The target, a permease from Paracoccus (possibly one domain of it): MQEPEIDNGRPDGVLAEGPDGLSLPDLSDLMQAGVAGEGADHQIDPAFLTTRAALEKAWVDYAACDHRAAEAGFATTDAGRAAMAGMDRIQHRIRDIETGLAARPAGNLAELRLKIALLSLDGQLRPEFEAGVLADAMRLLAAREKG

The starting design, a 75-residue minibinder: MRRSRSRRRALIRLFLLFLRAAESGIISYEEAYELMKEAAEAVAEDSDDDDDEDDAFLMKLIPRLKFRSDARRRR

This is the structural model for those sequences.
Amino acid sequence: MQEPEIDNGRPDGVLAEGPDGLSLPDLSDLMQAGVAGEGADHQIDPAFLTTRAALEKAWVDYAACDHRAAEAGFATTDAGRAAMAGMDRIQHRIRDIETGLAARPAGNLAELRLKIALLSLDGQLRPEFEAGVLADAMRLLAAREKG
Amino acid sequence: MRRSRSRRRALIRLFLLFLRAAESGIISYEEAYELMKEAAEAVAEDSDDDDDEDDAFLMKLIPRLKFRSDARRRR
């Protein structure tokens, strides 16, 4: 039951608690009811939720591969080297998922918030995604002014 | 240029602050839109060349935004 957790040292707890005193909503809150308010969950396009699930699965797969590499002695055996190659492929898959997420426009502030959370590390948005996130924010602000 | 990236990073930090506050219920999403708009306008007004002090720039913005937000949050 507890084995699907991401255990490769990837910081799920860091996503739940920002180190600068700014709290992110827990991923469990987002996964639980899709939100504290059900209306906000209905505003999030399922594509964003599918992306979140794909990222979570990829990190679980990475941790499983890492465990197999360690049990096989990492680079000292063929099995260990194959597992390490698998870890590399999973990292490329994660990067592809993140790139696609970054390219998907956020249609409202709830989607923007989720997008920032999924593209952040240690409570900070990764620099390569700043321009796209800012463009989303500015477009949403401009659309509001016309409204 | 390093200066334009610093101002962009500062604005994103303010957006994240407001979005976190809206998700936690401290403010509404309507208030978050207004604060994000004010932050973006303040950054546009401060296009002057003060490139060594990203934290000083944020410290200049925060009091103006916090004062307005406090008045509105009491509804």

The site was a largely helical surface of the target, with hydrophobic residues such as Leu109, Ile116, Leu134 and Leu141 lying among the charged Arg113, Glu130, Arg144 and Glu145. The binder faced it with its first two helices. Substitutions are always in the binder, and residues numbered above 100 always belong to the target. Every structure and every change in binding described here came from computation, not from measurement.

The first variant, p.Ser6Arg, ranked worse than the starting design. Ser6, in helix 1, had made no lasting contact with the target, and with arginine there the binder could not be placed reliably. No lost contact accounted for this.

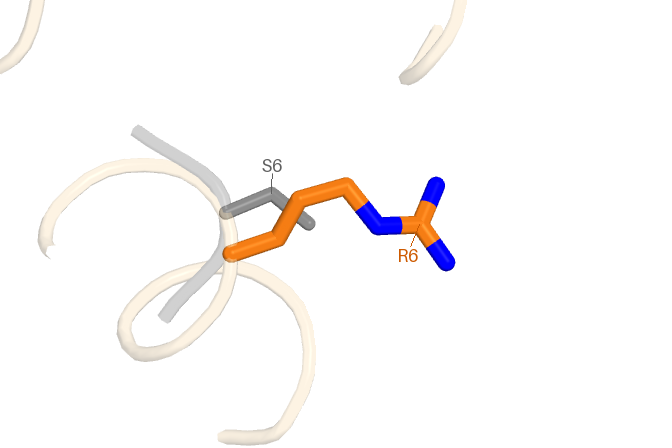
The substitution p.Ser6Arg on the earlier pose, with no target residue close enough to show; in close-ups the old side chain is gray, the new one orange and target residues blue. Dashes in these pictures mark polar contacts in a single prediction; a bond that most other predictions lack is treated as absent in the text.

The variant p.Tyr29Glu ranked better and became the running best. In helix 2, glutamate lay against the target's Leu109 as tyrosine had, presumably through its methylene groups. The binder shifted, and its Arg9 lost a salt bridge to Glu130, so the contacts offered no clear reason for the gain.

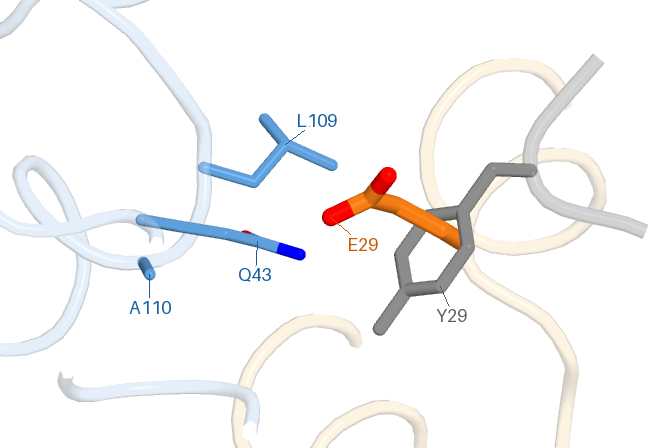
Position 29 in p.Tyr29Glu, with target Gln43, Leu109 and Ala110.

For p.Asp55Met, the predicted effect was strongly negative. Asp55, in helix 3, had no stable contact to lose, yet the binding mode became uncertain. Replacing a charge with a hydrophobic group may have affected the binder's own fold.

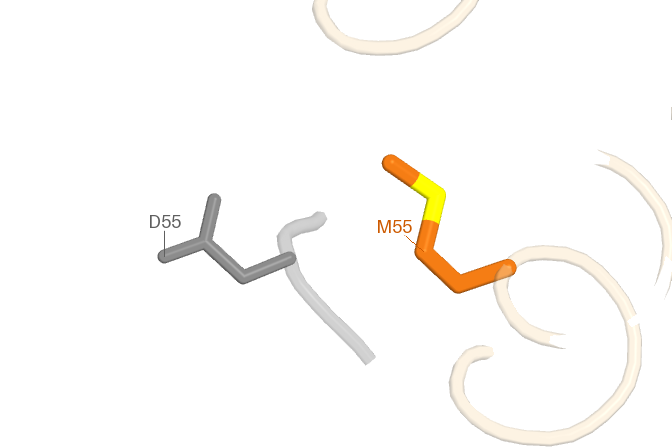
The substitution p.Asp55Met on the earlier pose, with no target residue near enough to draw.

With p.Glu29Asn, the binder was far less likely to bind, by the model. Glu29 had rested on Leu109, whereas the asparagine variant found no dependable position. Asparagine is shorter and uncharged, and either difference could have mattered.

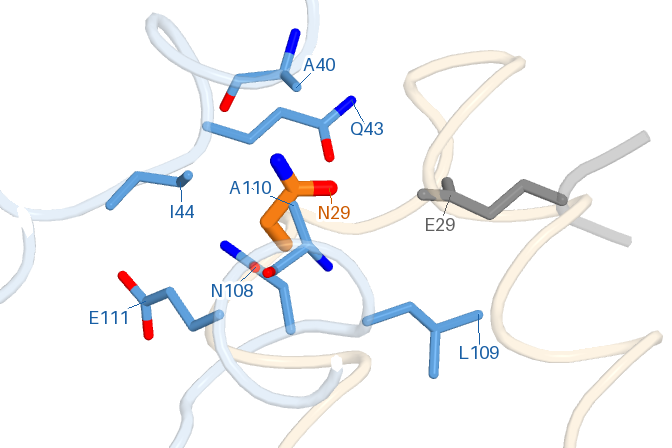
The substitution p.Glu29Asn on the earlier pose, near target Gln43, Asn108, Leu109 and Ala110.

The substitution p.Lys37Asn ranked far worse. Lys37, in helix 2, had formed a salt bridge with the target's Glu145, and after the change the complex was poorly defined. A short, neutral amide cannot make that ion pair, which suggested that the long, positive side chain helped hold this helix in place.

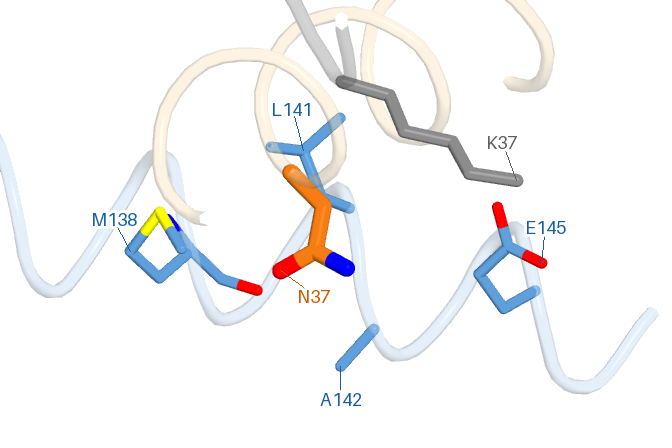
The substitution p.Lys37Asn on the earlier pose, with target Met138, Leu141, Ala142 and Glu145.

The predicted effect of p.Arg8Tyr was negative. Both side chains leaned on Leu134 from helix 1, and as the binder moved, its Ile12 gained a contact with Val133. Extra hydrophobic contact was thus no guarantee of improvement. Losing a positive charge near Glu130 may have outweighed it.

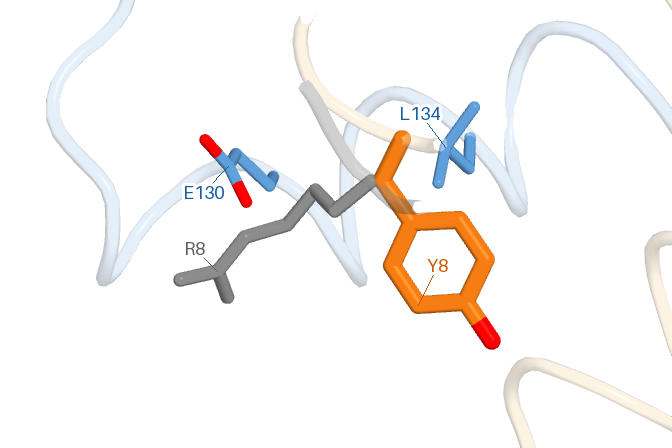
The substitution p.Arg8Tyr on the new pose, with target Glu130 and Leu134.

Next came p.Ala32Ile, which ranked far worse. Ala32, in helix 2, had only grazed Leu109, and isoleucine left the binder's placement in doubt. A bulky, branched group probably did not fit where a methyl had.

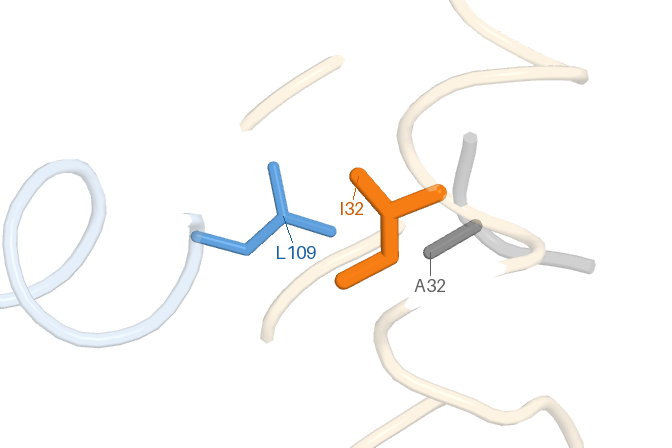
The substitution p.Ala32Ile on the earlier pose, beside target Leu109.

The model rated p.Glu29Ala much less likely to bind. Glutamate's contact with Leu109 gave way to an unsettled complex, as it had with asparagine. Tyrosine and glutamate had both reached that leucine, so the position seemed to need some length.

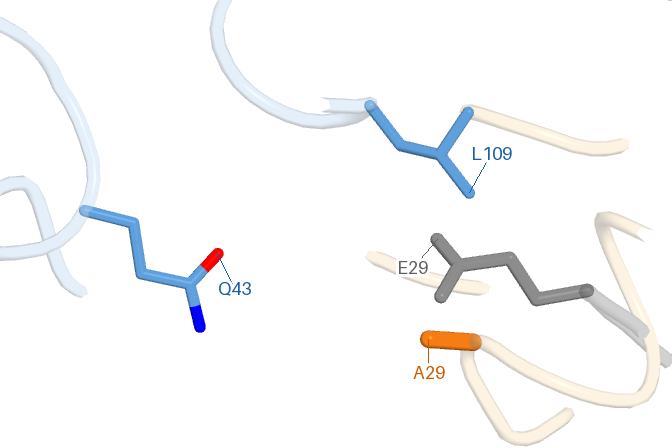
Position 29 in p.Glu29Ala, with target Gln43 and Leu109.

The variant p.Tyr33Arg had a large negative predicted effect. From helix 2, Tyr33 had touched Leu109, Leu140, Leu141 and Arg144, while arginine yielded no trustworthy arrangement. It would have brought a charge among leucines and close to another arginine, probably a poor exchange for an aromatic ring.

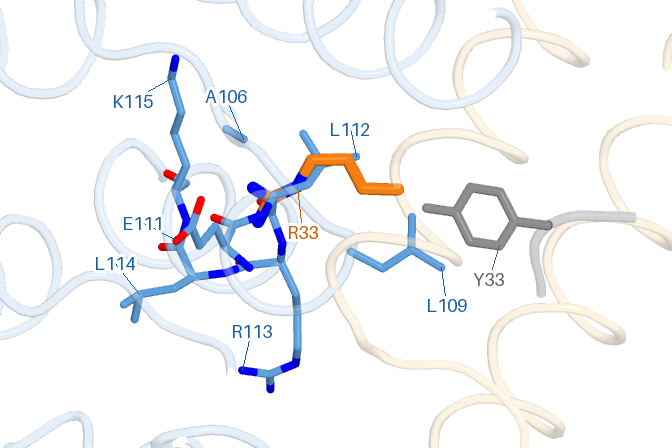
The substitution p.Tyr33Arg on the earlier pose, near target Leu109, Leu112 and Arg113.

The substitution p.Arg20Ala ranked worse. Arg20, in helix 1, had sat near the like charge of Arg113. Alanine removed that pairing and met the target's Leu30, and in the shifted complex the binder's Leu17 reached the target's Leu27. These changes looked favorable and did not explain the loss.

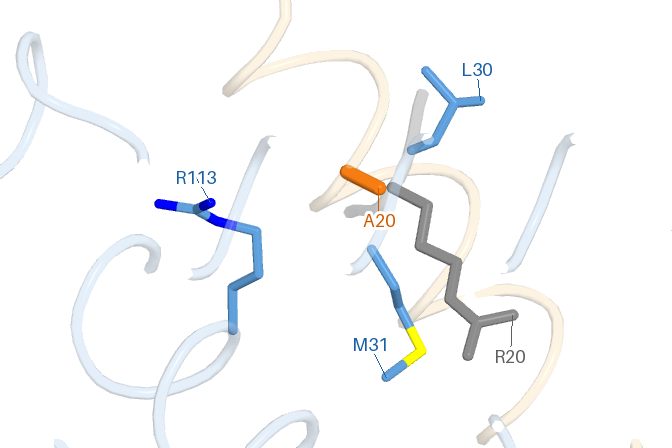
The substitution p.Arg20Ala on the new pose, with target Leu30, Met31 and Arg113.

By the model, p.Met36Ile made binding far less likely. Met36 had reached from helix 2 to both Leu109 and Leu141, but the isoleucine variant could not be docked with any certainty. Both residues are hydrophobic, so shape was the likely difference: methionine is long and flexible, whereas isoleucine branches next to the backbone.

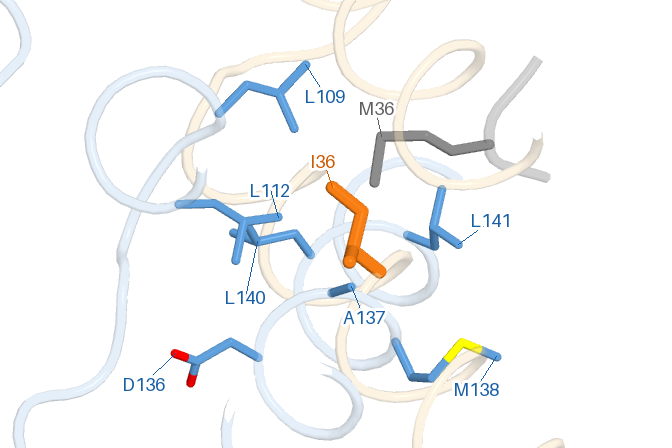
The substitution p.Met36Ile on the earlier pose, near target Leu109, Leu112, Leu140 and Leu141.

The variant p.Tyr33Ala ranked far below the running best. It removed the ring that had lain among the target's leucines and Arg144, and no clear binding mode remained. Since alanine adds no charge, the loss of the ring itself appeared to be enough.

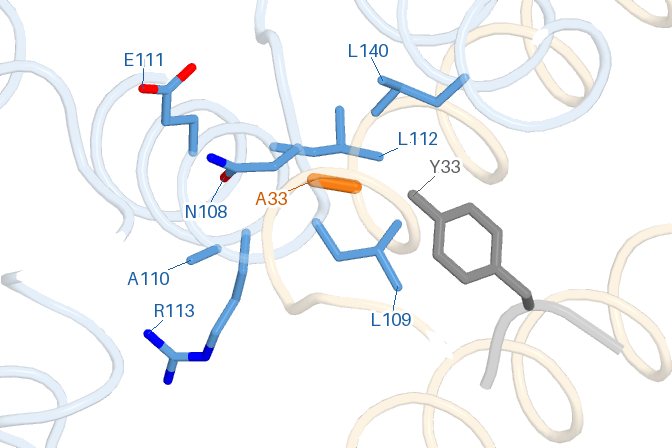
The substitution p.Tyr33Ala on the earlier pose, near target Leu109, Leu112 and Leu140.

Together, p.Arg9Asp, p.Leu16Glu, p.Ser24Ile and p.Met36Trp had a strongly negative predicted effect. Arg9 had been just within reach of Gln124 and Glu130, and Ser24 of the target's Leu30. Leu16 had rested on Ile116, and Met36 on Leu109 and Leu141. The new complex was ill defined. An acid near Glu130, a charge against Ile116 and an oversized ring between leucines were all plausible causes, but none was tested alone.

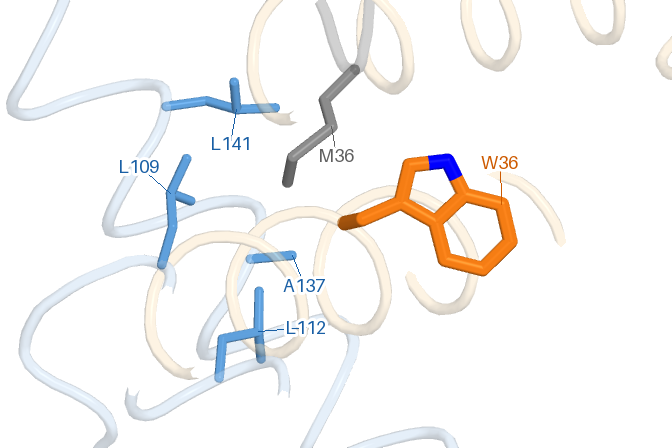
The p.Met36Trp part of this variant on the earlier pose, with target Leu109, Leu112, Ala137 and Leu141.

The variant p.Leu19Ile ranked better and took over as the running best. In helix 1, isoleucine kept leucine's contacts with Leu109 and Arg113 but not with Leu112. The binder shifted, bringing its Ile12 onto Val133 and its Arg20 onto the target's Leu30, while its Glu30 lost a salt bridge to Arg144. The benefit may have come from this reseating of the helix.

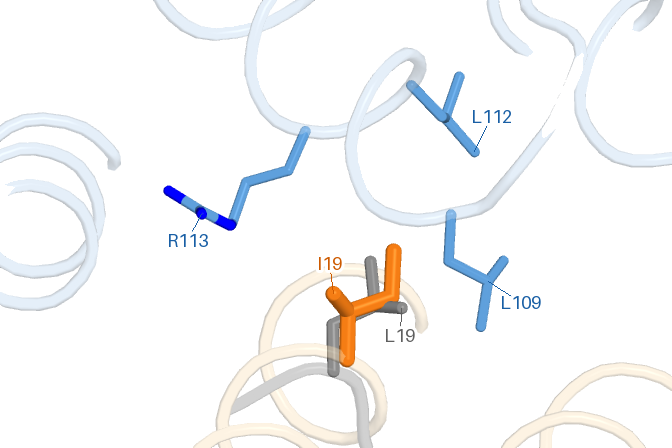
The substitution p.Leu19Ile on the new pose, with target Leu109, Leu112 and Arg113.

For p.Tyr33His, the predicted effect was severely negative. Tyrosine had still spanned Leu109, Leu140, Leu141 and Arg144, and with histidine the placement became unreliable. A smaller, more polar ring was apparently not enough. Together with the arginine and alanine results, this pointed to a need for a large, mostly nonpolar surface.

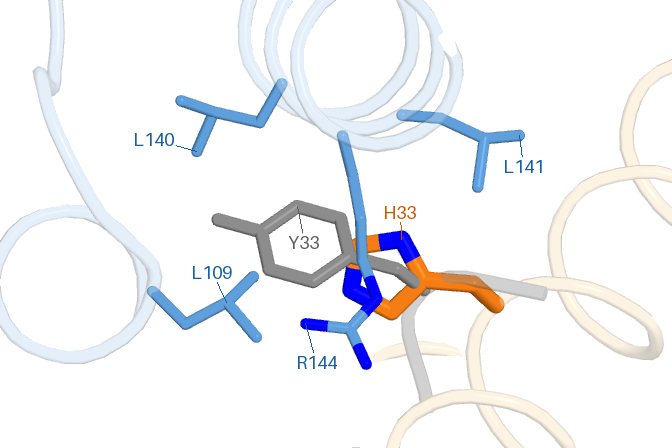
Position 33 in p.Tyr33His, with target Leu109, Leu140, Leu141 and Arg144.

The combination of p.Arg13Trp, p.Leu16Val, p.Lys37Glu and p.Leu58Met ranked far worse. Arg13 had brushed Gln124, Leu16 had lain against Arg113 and Ile116, and Lys37 had paired with Glu145, while Leu58 had no regular partner. No convincing complex emerged. Reversing the charge opposite Glu145 was a likely contributor, given the result for p.Lys37Asn, although the other changes could have shared the blame.

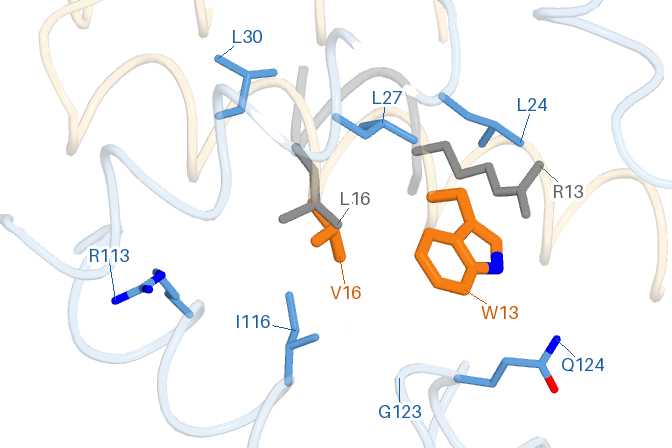
The substitutions p.Arg13Trp and p.Leu16Val, near target Leu30, Arg113, Ile116 and Gln124.

A variant carrying p.Met1Ser, p.Arg5His, p.Arg9Gln and p.Glu30Gln was more likely to bind, by the model, and became the running best. Position 1 stayed clear of the target, but the other three exchanged marginal contacts for hydrogen bonds. His5 lay against Pro127 and bonded to Glu130. Gln9 fitted against Gln124 and Glu130, bonding to the latter and to the backbone of Leu125. Gln30 bonded to Arg144. Elsewhere, Arg8 met Glu130 and Ile12 met Ile116, while Arg20 left the target's Leu30. The new bonds plausibly drove the gain, but no single substitution could be credited.

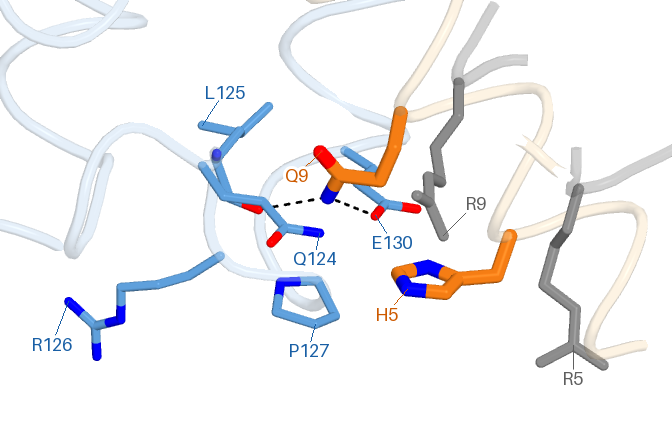
The substitutions p.Arg9Gln and p.Arg5His, near target Gln124, Leu125, Pro127 and Glu130.

The predicted effect of p.Ser6Arg, p.Arg20Glu and p.Lys66Arg together was positive, and all three entered the running best. Positions 6 and 66 made no sustained contact before or after. Arg20 had only skimmed the target's Glu17, Gly34 and Arg113, whereas Glu20, after a shift of the binder, settled against the target's Leu30 and Arg113. Glutamate offers both the opposite charge to Arg113 and more reach than alanine, which may have helped, but it was not tested alone. Notably, p.Ser6Arg had ranked worse by itself in the starting design.

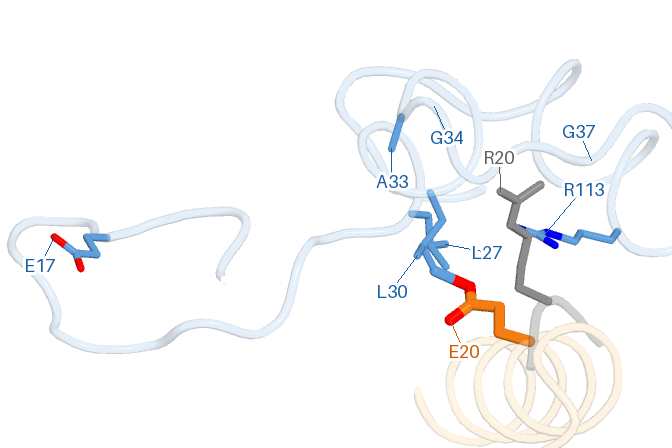
Position 20 in p.Arg20Glu, near target Glu17, Leu30, Gly34 and Arg113.

The set p.Ile19Tyr, p.Glu29Leu and p.Leu58Asp ranked far worse. Ile19 had nestled against Leu109, Leu112 and Arg113. Glu29 had been at the fringe of Leu109 and Arg144, and Leu58 at the fringe of Met138. The variant had no well-defined position on the target. Crowding at 19, loss of the acid at 29 or a new charge in helix 3 could each have been responsible.

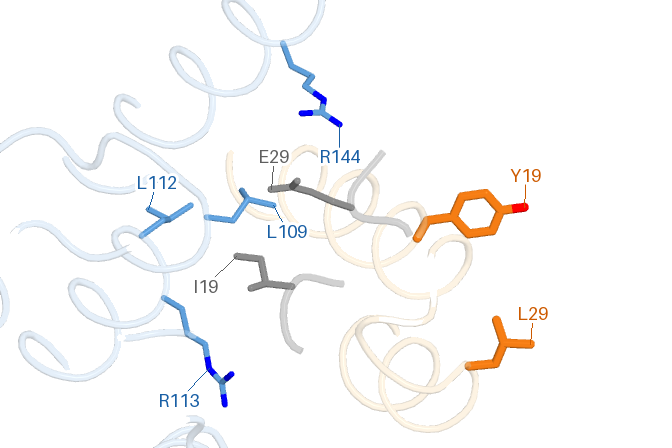
The substitutions p.Ile19Tyr and p.Glu29Leu on the earlier pose, with target Leu109, Leu112, Arg113 and Arg144.

The best design overall carried p.Met1Ser, p.Arg5His, p.Ser6Arg, p.Arg9Gln, p.Leu19Ile, p.Arg20Glu, p.Tyr29Glu, p.Glu30Gln and p.Lys66Arg. It ranked far better than the start, and its interface was predicted with confidence.

The final sequence: SRRSHRRRQALIRLFLLFIEAAESGIISEQEAYELMKEAAEAVAEDSDDDDDEDDAFLMKLIPRLRFRSDARRRR

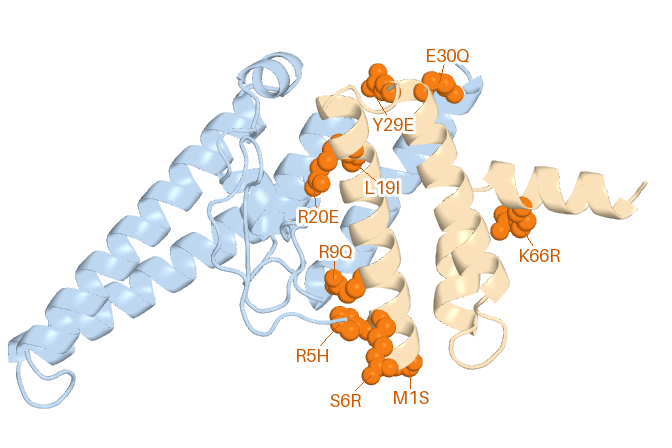
The whole final complex, with the target pale blue, the binder pale orange and side chains that differ from the start as orange spheres.

The predictions favored a hydrophobic face bordered by well-matched polar groups. In helix 1, the binder's Leu11, Ile12, Phe15 and Ile19 covered a surface running from Leu134 and Met138 to Leu109 and Ile116, with Leu16 against Arg113. In helix 2, the best-supported needs were a large aromatic at 33 and a flexible hydrophobic chain at 36, both against Leu109 and Leu141, along with a small residue at 32 and a positive charge at 37 for Glu145. Glutamate was the best residue tried at 29. The binder's Ala40, Leu61 and Ile62 gathered around Met138.

Along the border, the favored design placed hydrogen-bonding side chains at 5 and 9 and arginine at 8 around Glu130, acids at 20 and 23 beside Arg113, and glutamine at 30 by Arg144. Of these, positions 5, 9, 20 and 30 improved only within groups of substitutions, and 23 was never varied. The predictions argued against replacing Tyr33 with smaller or charged residues, branching at 32 or 36, shortening the side chain at 29, removing the charge at 8 or 37, and assuming that a position away from the interface, such as 55, was free to change.